The target was a coil-containing protein from Burkholderiaceae, possibly a single domain of it: MNHHQLEKDIEHLEHVIARLSGNDRIPLSYWRNRVDSVSSANLVPSQAQRVKRMSEALCELEARAKERV

The starting binder was a nanobody (VHH) of 124 residues: QLQLVESGGGLVQAGGSLRLSCTASGRVGLMGWFRQGPGKEREFVASIRWSDGRTYYADSVKGRFTISRDNAKNTLYLQMNSLKSEDTAVYYCAKLGYDYYYDDDDEDYDEDVWGKGTRVTVSS

Modelled complex:
Amino acid sequence: MNHHQLEKDIEHLEHVIARLSGNDRIPLSYWRNRVDSVSSANLVPSQAQRVKRMSEALCELEARAKERV
Amino acid sequence: QLQLVESGGGLVQAGGSLRLSCTASGRVGLMGWFRQGPGKEREFVASIRWSDGRTYYADSVKGRFTISRDNAKNTLYLQMNSLKSEDTAVYYCAKLGYDYYYDDDDEDYDEDVWGKGTRVTVSS
């Protein structure tokens, strides 16, 4: 894995996930797939913490989506 | 205005194959296939980044489906093999708004674009 590309992927995902409303047309399953993909890479500790925070934010969005009709 | 037109859906027996196409009328980027089965929410199937060809797949389709692109025809493909009844859905082509090459505070201008969908039915 190119470490520069991995950092760009994490940075991109951080920006997107912070902006999701939970009512977006792109399903949360896509963003979950992307976050899980970076989670399986060889992350340094700071990256692992950032990915964990993204996963937790997605969990909150997923929980809100399940509460709706 | 970018338009996406899906084709290739139909009725197929379990174990069979289908190839979906999506022709784009303009500039593409991060492209994907999504599907919505009967009584289910829309879910991610596969995506491809047009600039470098990197692909992502939902676990449920890994090893069976292949996403690809043809730059000359501005066309996205989904090759679906070993089809199961669970794959029955309306399949949608989409351009995803959150492109890696786009860095600004104004994401509203890079809207998602969705096709009308093509129906795939897998019979047992």
């Amino acid at each position: 894995m190119n470490h520069h590309q991995l950092e760009k992927d994490i940075e991109h995902l951080e920006h997107v996930i912070a902006r999701l409303s939970g009512n977006d047309r792109i399903p949360l399953s896509y963003w979950r797939n992307r976050v899980d993909s970076v989670s399986s890479a060889n992350l340094v500790p700071s990256q692992a913490q950032r990915v964990k925070r993204m996963s937790e934010a997605l969990c909150e969005l997923e929980a809100r989506a399940k509460e709706r009709v | 205005q970018l338009q996406l037109v899906e084709s290739g859906g139909g009725l197929v027996q379990a174990g069979g194959s289908l190839r979906l196409s999506c022709t784009a009328s303009g500039r593409v980027g991060l492209m994907g296939w999504f599907r919505q089965g009967p009584g289910k929410e829309r879910e991610f199937v596969a995506s491809i980044r047009w600039s470098d060809g990197r692909t992502y797949y939902a676990d449920s389709v890994k090893g069976r489906f292949t996403i690809s692109r043809d730059n000359a025809k501005n066309t996205l493909y989904l090759q679906m093999n070993s089809l199961k009844s669970e794959d029955t859905a309306v399949y949608y082509c989409a351009k995803l708004g959150y492109d890696y090459y786009y860095d600004d505070d104004d994401e509203d201008y890079d809207e998602d674009v969705w096709g009308k969908g093509t129906r795939v039915t897998v019979s047992s």

Numbering runs sequentially along each chain and follows no antibody scheme. All structures and binding outcomes here came from computational prediction, and none was measured.

The site spanned two helical stretches of the target and the loop between them. The first stretch presented K8, D9, H12, H15, V16 and R19, the loop carried L20, D24, R25, I26 and P27, and the second stretch presented S29, Y30, W31, N33, R34 and S37.

In the starting model, binder framework residues F34, F44 and W114 covered the target's loop and the beginning of the second helix. The binder's CDR2 region met target D9, N33, R34 and S37, while its long CDR3 reached from target I26 across to H12. Each step was made on the template, meaning the best design up to that point.

## Step 1: Y100V

With Y100V made in CDR3, binding to the target was likely to be comparable. Valine rested against target H12 as tyrosine had, so that contact did not seem to need a ring. Binder Y98 lost its backbone hydrogen bond to target H12, and packing around the target's loop shifted. The template stayed as it was.

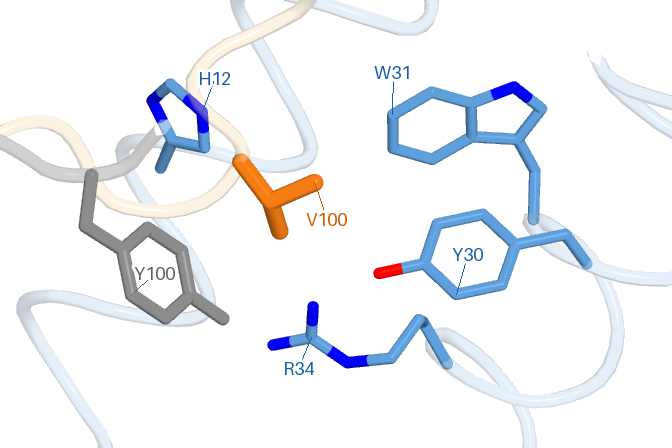
Y100V near target H12, Y30, W31 and R34, with the old binder laid onto the new pose, the old side chain gray, the new one orange and target residues blue. Throughout, dashed lines are the polar contacts of just the one model drawn; the text counts only contacts that most of the models share.

## Step 2: Y100F

As long as Y100F was included, the binder was predicted to track the template closely. Phenylalanine kept the packing against target H12 and added a backbone hydrogen bond to it. Binder Y98 gained a hydrogen bond to target D24, while binder F34 lost touch with target I26. The tyrosine hydroxyl appeared dispensable, but the change was not kept.

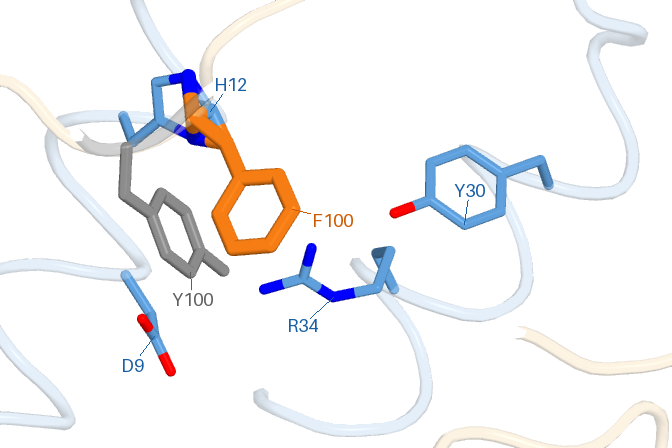
Y100F beside target D9, H12, Y30 and R34.

## Step 3: E107R

Relative to the template, E107R was likely neutral for binding. Neither glutamate nor arginine made a lasting target contact from this part of CDR3, which probably explains why a charge reversal mattered so little. A new contact between binder Y109 and target H15 brought no evident benefit, and E107 stayed.

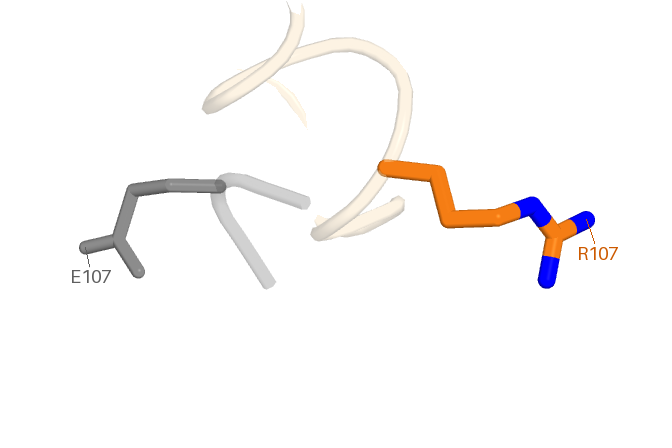
E107R, with the old binder laid onto the new pose and no target residue close enough to draw.

## Step 4: L96M

Following L96M, the binder was predicted to bind as strongly as before. Near the base of CDR3, methionine lay against target I26 and Y30 just as leucine had. One flexible hydrophobic side chain apparently stood in for another on this nonpolar patch, and the template was unchanged.

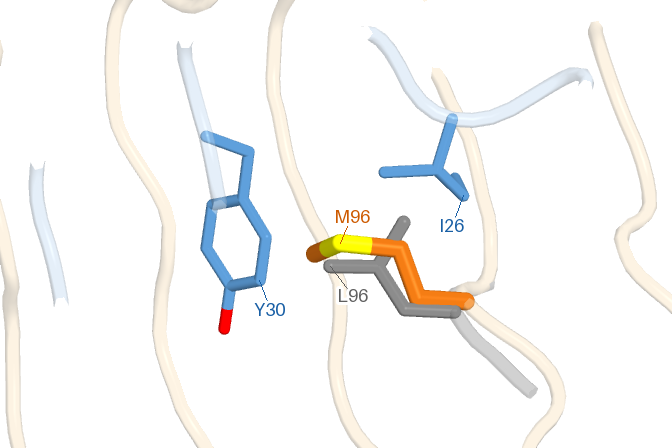
L96M beside target I26 and Y30.

## Step 5: D105N

With D105N made, binding was likely to be about the same. The change removed a negative charge from the acidic run in CDR3 while preserving side-chain size. Neither residue engaged the target consistently, and the change was set aside.

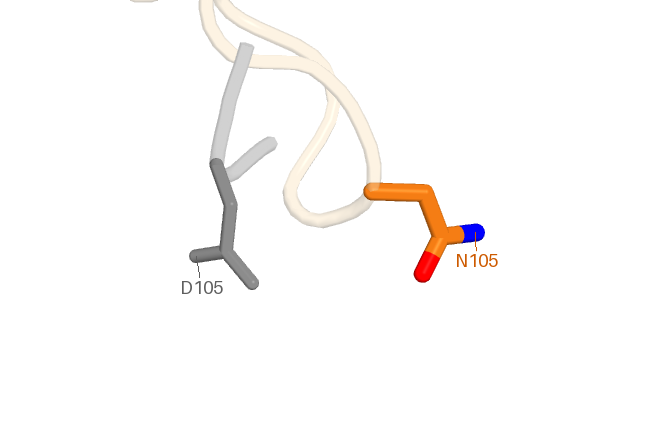
D105N, with the old binder laid onto the new pose and no target residue within drawing range.

## Step 6: L96P

As long as L96P was included, the binder was expected to outbind the template. Proline kept leucine's contacts with target I26 and Y30 and also reached W31. Its ring restricts the backbone and packs well against aromatic faces, so it may have shaped the base of CDR3 in a way that leucine and methionine could not.

The salt bridge with target D9 also passed from binder R54 to binder R49, and R54 formed a hydrogen bond to target S37 instead. L96P was carried forward.

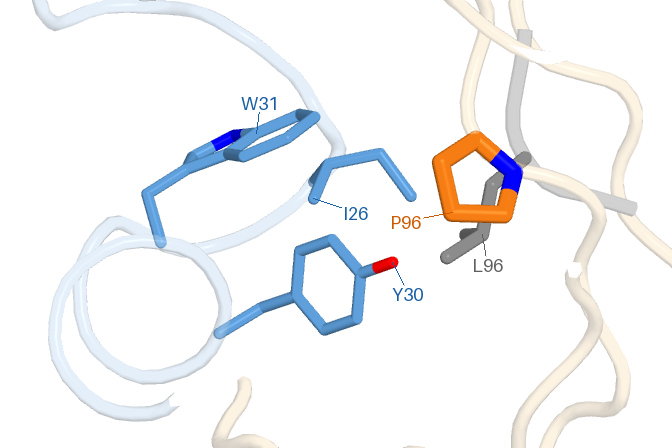
L96P beside target I26, Y30 and W31.

## Step 7: Y56K

Relative to the template, Y56K was likely very detrimental to binding. The tyrosine, at the edge of CDR2, had lain against target R34 and S37. The variant could not be placed reliably, so its contacts were unknown. Replacing a packing surface with a positive charge beside target R34 was a plausible cause. Y56 was retained.

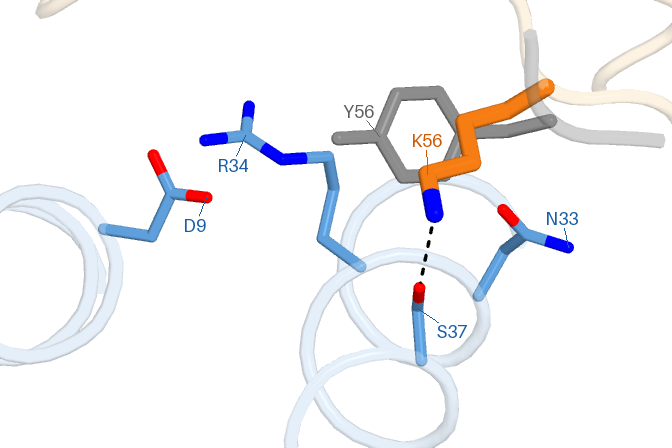
Y56K with target D9, N33, R34 and S37.

## Step 8: Y100A

Following Y100A, predicted binding was as strong as before. In the template containing P96, binder Y100 no longer held a steady target contact, and alanine made none either. Together with the valine and phenylalanine results, this suggested that the large side chain contributed little. The template did not change.

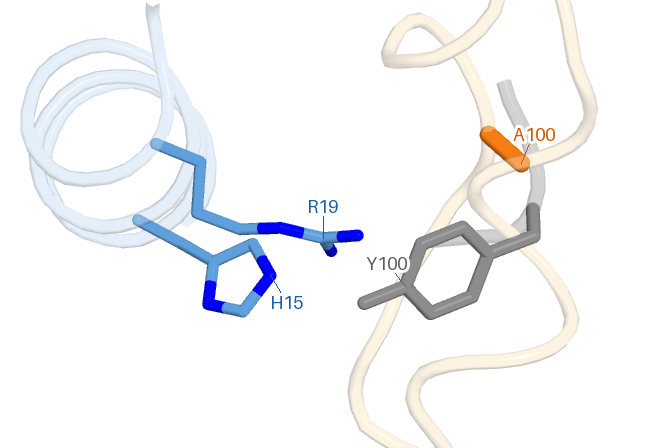
Y100A with target H15 and R19.

## Step 9: A94H

With A94H made, binding was likely to be much poorer. The alanine sat just before CDR3 and only grazed target I26. No dependable pose emerged for the histidine variant. A bulkier, polar ring may have crowded the interface or the nanobody's own framework, though the contacts could not establish this. The change was dropped.

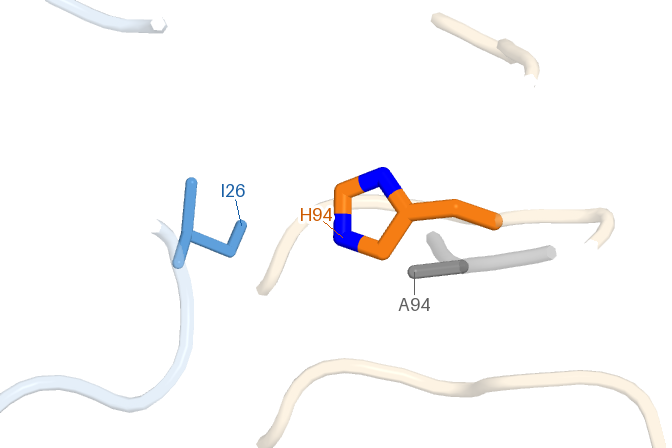
A94H beside target I26.

## Step 10: Y98N/Y100G

As long as Y98N/Y100G was included, the binder was predicted to outbind the template. Binder N98 kept the tyrosine's packing against target V16 and W31 and made a backbone hydrogen bond to H12. Binder G100 only brushed that histidine, but between the two changes, binder D99 now settled against target H12 and Y30.

Removing two large rings may have let CDR3 fit the helices more closely. Neither change was tested alone, so the gain belonged to the pair, and both were carried forward.

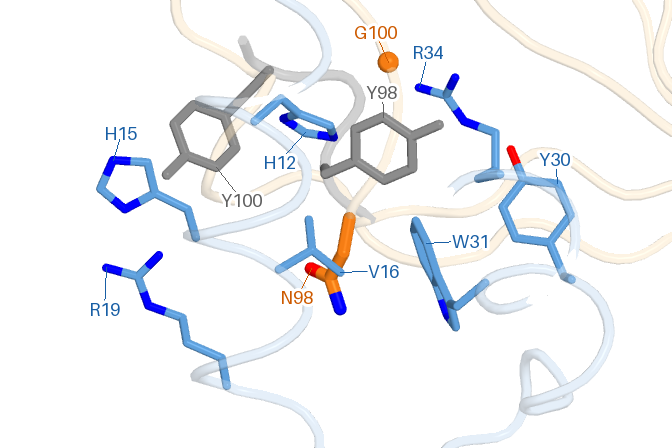
Y98N/Y100G with target H12, H15, V16, Y30 and W31 among the surrounding residues.

## Step 11: R54W

Compared with the template, R54W was predicted to be strongly detrimental to binding. The CDR2 arginine had donated a hydrogen bond to target S37, and the tryptophan variant gave no trustworthy pose. A rigid, largely nonpolar ring may have been a poor substitute for a flexible, charged side chain at this polar edge. R54 stayed.

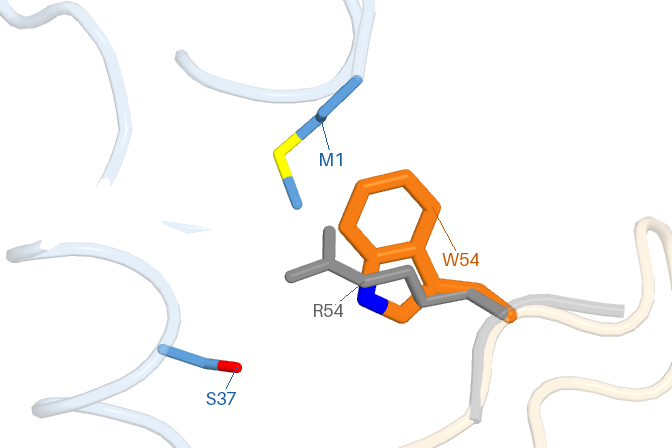
R54W near target M1 and S37, with the variant laid onto the earlier design's pose.

## Step 12: G97P

Following G97P, the binder was predicted to bind more strongly. Glycine had made no stable contact, whereas proline pressed against target W31. Binder Y56 gained packing with target R34, and binder D112 a backbone hydrogen bond to target R25, although binder D99 gave up hydrogen bonds to target H12 and Y30.

Consecutive prolines probably stiffened the start of CDR3 while offering nonpolar surface to the tryptophan. G97P joined the template.

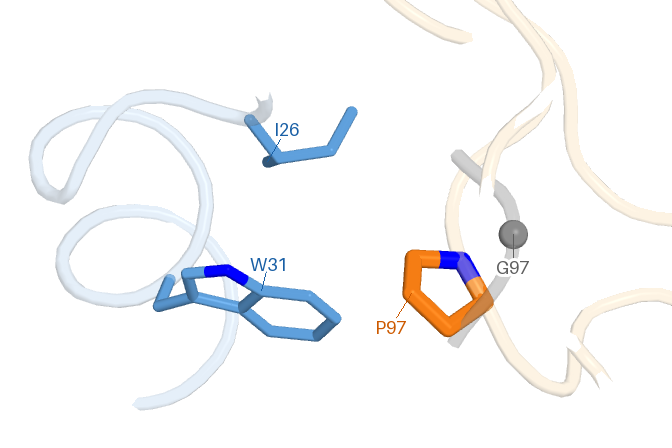
G97P beside target I26 and W31.

## Step 13: R49K/P97A

With R49K/P97A made, binding was likely to be far poorer. Binder R49 had touched target Q5 and formed a salt bridge with D9, despite lying near the like charge of target R34. Lysine kept the charge but scarcely reached Q5 or D9, perhaps because it is shorter and lacks arginine's broad hydrogen-bonding tip.

Binder A97 lost the proline's contact with target W31. Binder R54 took over the salt bridge to target D9, evidently without making up the loss. This step could not divide the cost between the changes, and neither was kept.

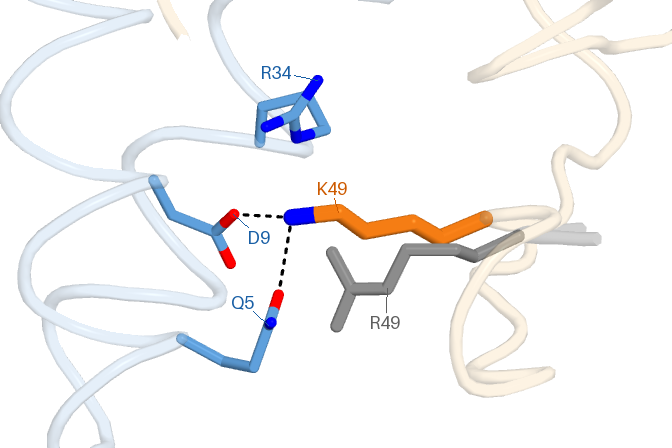
R49K with target Q5, D9 and R34.

## Step 14: N98H/Y102R

As long as N98H/Y102R was included, the binder was expected to stay level with the template. Binder H98 kept the contact with target V16 and added packing against H15 and a backbone hydrogen bond to H12. Binder R102 lost the tyrosine's contact with target K8, an unpromising partner for another positive charge. The effects may have cancelled, or both may have been small. The template stood.

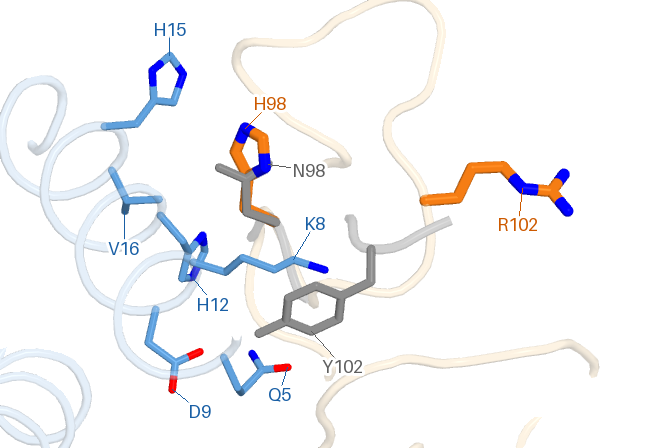
N98H/Y102R with target Q5, K8, D9, H12, H15 and V16.

## Step 15: Y56I

Relative to the template, Y56I was likely neutral for binding. Isoleucine preserved the packing against target R34 and S37 and extended it to N33. Binder L30 lost contact with target Y30, and binder R54 its hydrogen bond to target S37. Position 56 seemed to need uncharged packing surface more than an aromatic ring. Tyrosine remained in the template.

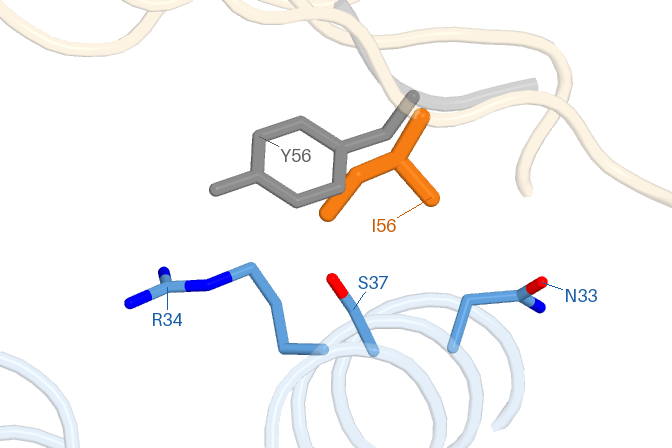
Y56I beside target N33, R34 and S37.

## Step 16: Y56K/Y102A

Following Y56K/Y102A, the binder was predicted to bind much more weakly. Binder K56 formed a hydrogen bond to target S37 but no longer lay against R34, and binder A102 lost the tyrosine's contact with target K8.

Y56K was the likelier cause, since it had been very costly alone on an earlier template, and position 102 had lost the same contact in step 14 with no net penalty. A contribution from Y102A could not be excluded. Both changes were discarded.

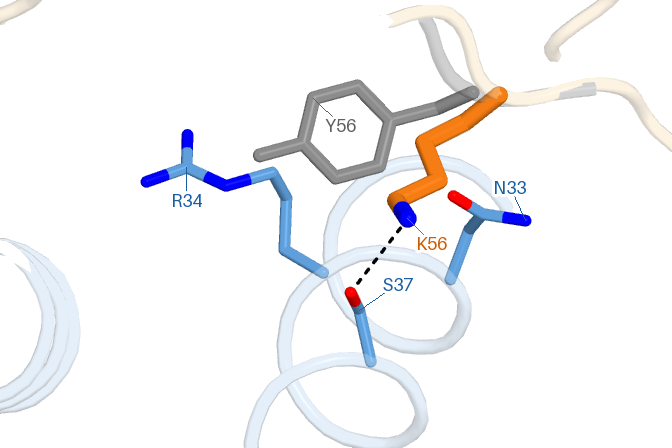
Y56K beside target N33, R34 and S37.

## Step 17: D99F

With D99F made, binding was likely to be better. The aspartate in CDR3 had only skimmed target H12. Phenylalanine packed against target V16, R19 and L20 and made a backbone hydrogen bond to H15. The valine, the leucine and the aliphatic stem of the arginine offered a nonpolar surface that plausibly suited a ring better than a carboxylate.

Binder P96 also gained contact with target W31, and binder Y101 with target H15, while binder N98 and D112 came away from target V16 and I26, respectively. D99F was carried forward.

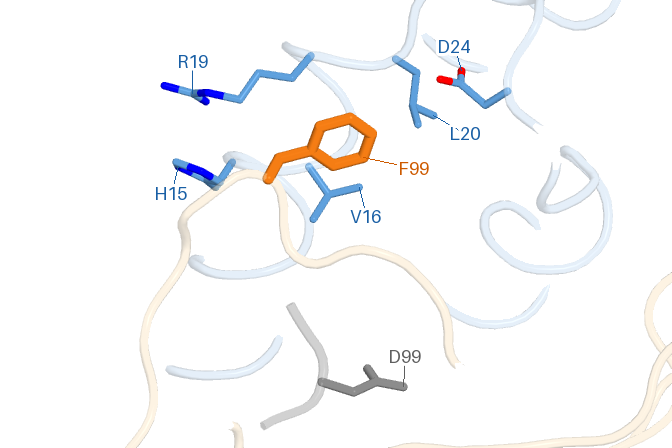
D99F near target H15, V16, R19, L20 and D24, with the old binder laid onto the new pose.

## Step 18: D112Y

As long as D112Y was included, the binder was predicted to underperform the template by a wide margin. At the end of CDR3, the aspartate had held target R25 through a salt bridge and a backbone hydrogen bond. Tyrosine traded these for packing against target I26 and hydrogen bonds to W31 and the backbone of P27.

Binder F34, P96 and P97 all lost their hold on target I26. The ring thus seemed to have made its own contacts at the expense of a charge pair and the established hydrophobic packing. D112 was retained.

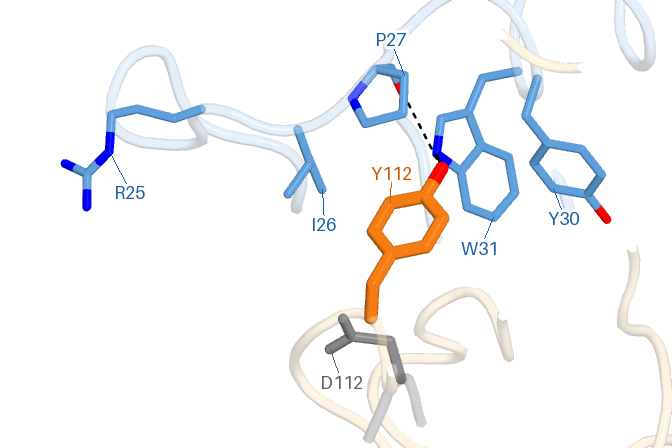
D112Y with target R25, I26, P27, Y30 and W31.

## Step 19: P97A

Relative to the template, P97A was likely detrimental to binding. Proline had rested against target I26 and W31, whereas alanine only brushed V16 and W31. Binder D112 lost its salt bridge with target R25, and binder R42 brought a like charge near that arginine. New bonds from binder Y101 and D105 to target K8 apparently did not compensate.

Proline had now outperformed both glycine and alanine here, and it stayed. The loss was smaller than with R49K/P97A, suggesting that R49K had carried its own cost, although the templates differed.

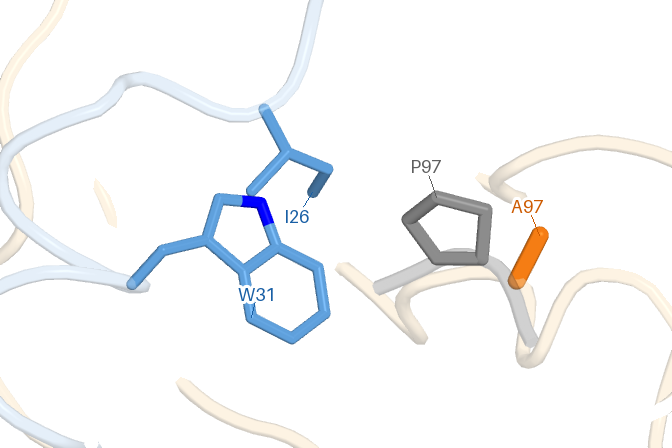
P97A beside target I26 and W31.

## The resulting design

The best design carried L96P/G97P/Y98N/D99F/Y100G. It was predicted to bind far better than the starting nanobody, and its interface was modelled with confidence.

Its sequence was: QLQLVESGGGLVQAGGSLRLSCTASGRVGLMGWFRQGPGKEREFVASIRWSDGRTYYADSVKGRFTISRDNAKNTLYLQMNSLKSEDTAVYYCAKPPNFGYYDDDDEDYDEDVWGKGTRVTVSS

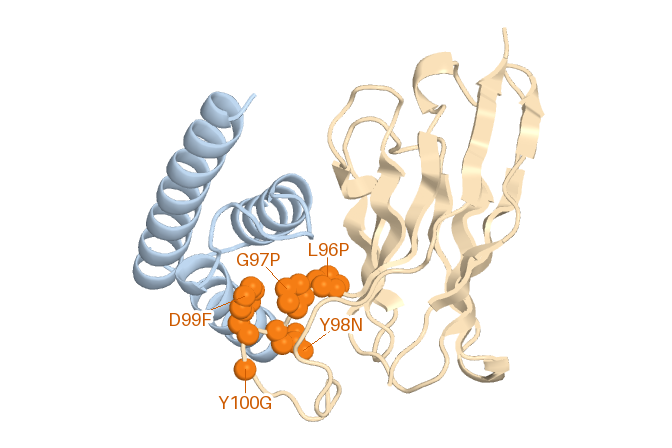
The whole final complex, with the target pale blue, the binder pale orange and the side chains that differ from the start as orange spheres.

## What the target wanted from a binder

The predictions favored close nonpolar packing around target I26, Y30 and W31, with prolines at binder positions 96 and 97. Binder F34, F44 and W114 surrounded this patch, although they were never varied. On the other side of the site, the models preferred phenylalanine at binder 99 against target V16, R19 and L20, flanked by the smaller pair N98 and G100, with binder Y101 lying along target E11, H12 and H15.

Around this packing, the favored design paired opposite charges: binder R49 with target D9, binder D112 with target R25, and the untested binder D103 with target K8. Binder position 56 accepted either tyrosine or isoleucine against target R34 and S37. Binder positions 105 and 107 made no steady contact and tolerated the changes tried.

The predictions argued against lysine at binder 56, histidine at 94, tryptophan at 54, tyrosine at 112 and alanine at 97, and less certainly against lysine at 49. Added contacts alone did not ensure a gain. The favored changes were those that appeared to fit CDR3 to the target while preserving the packing around target I26.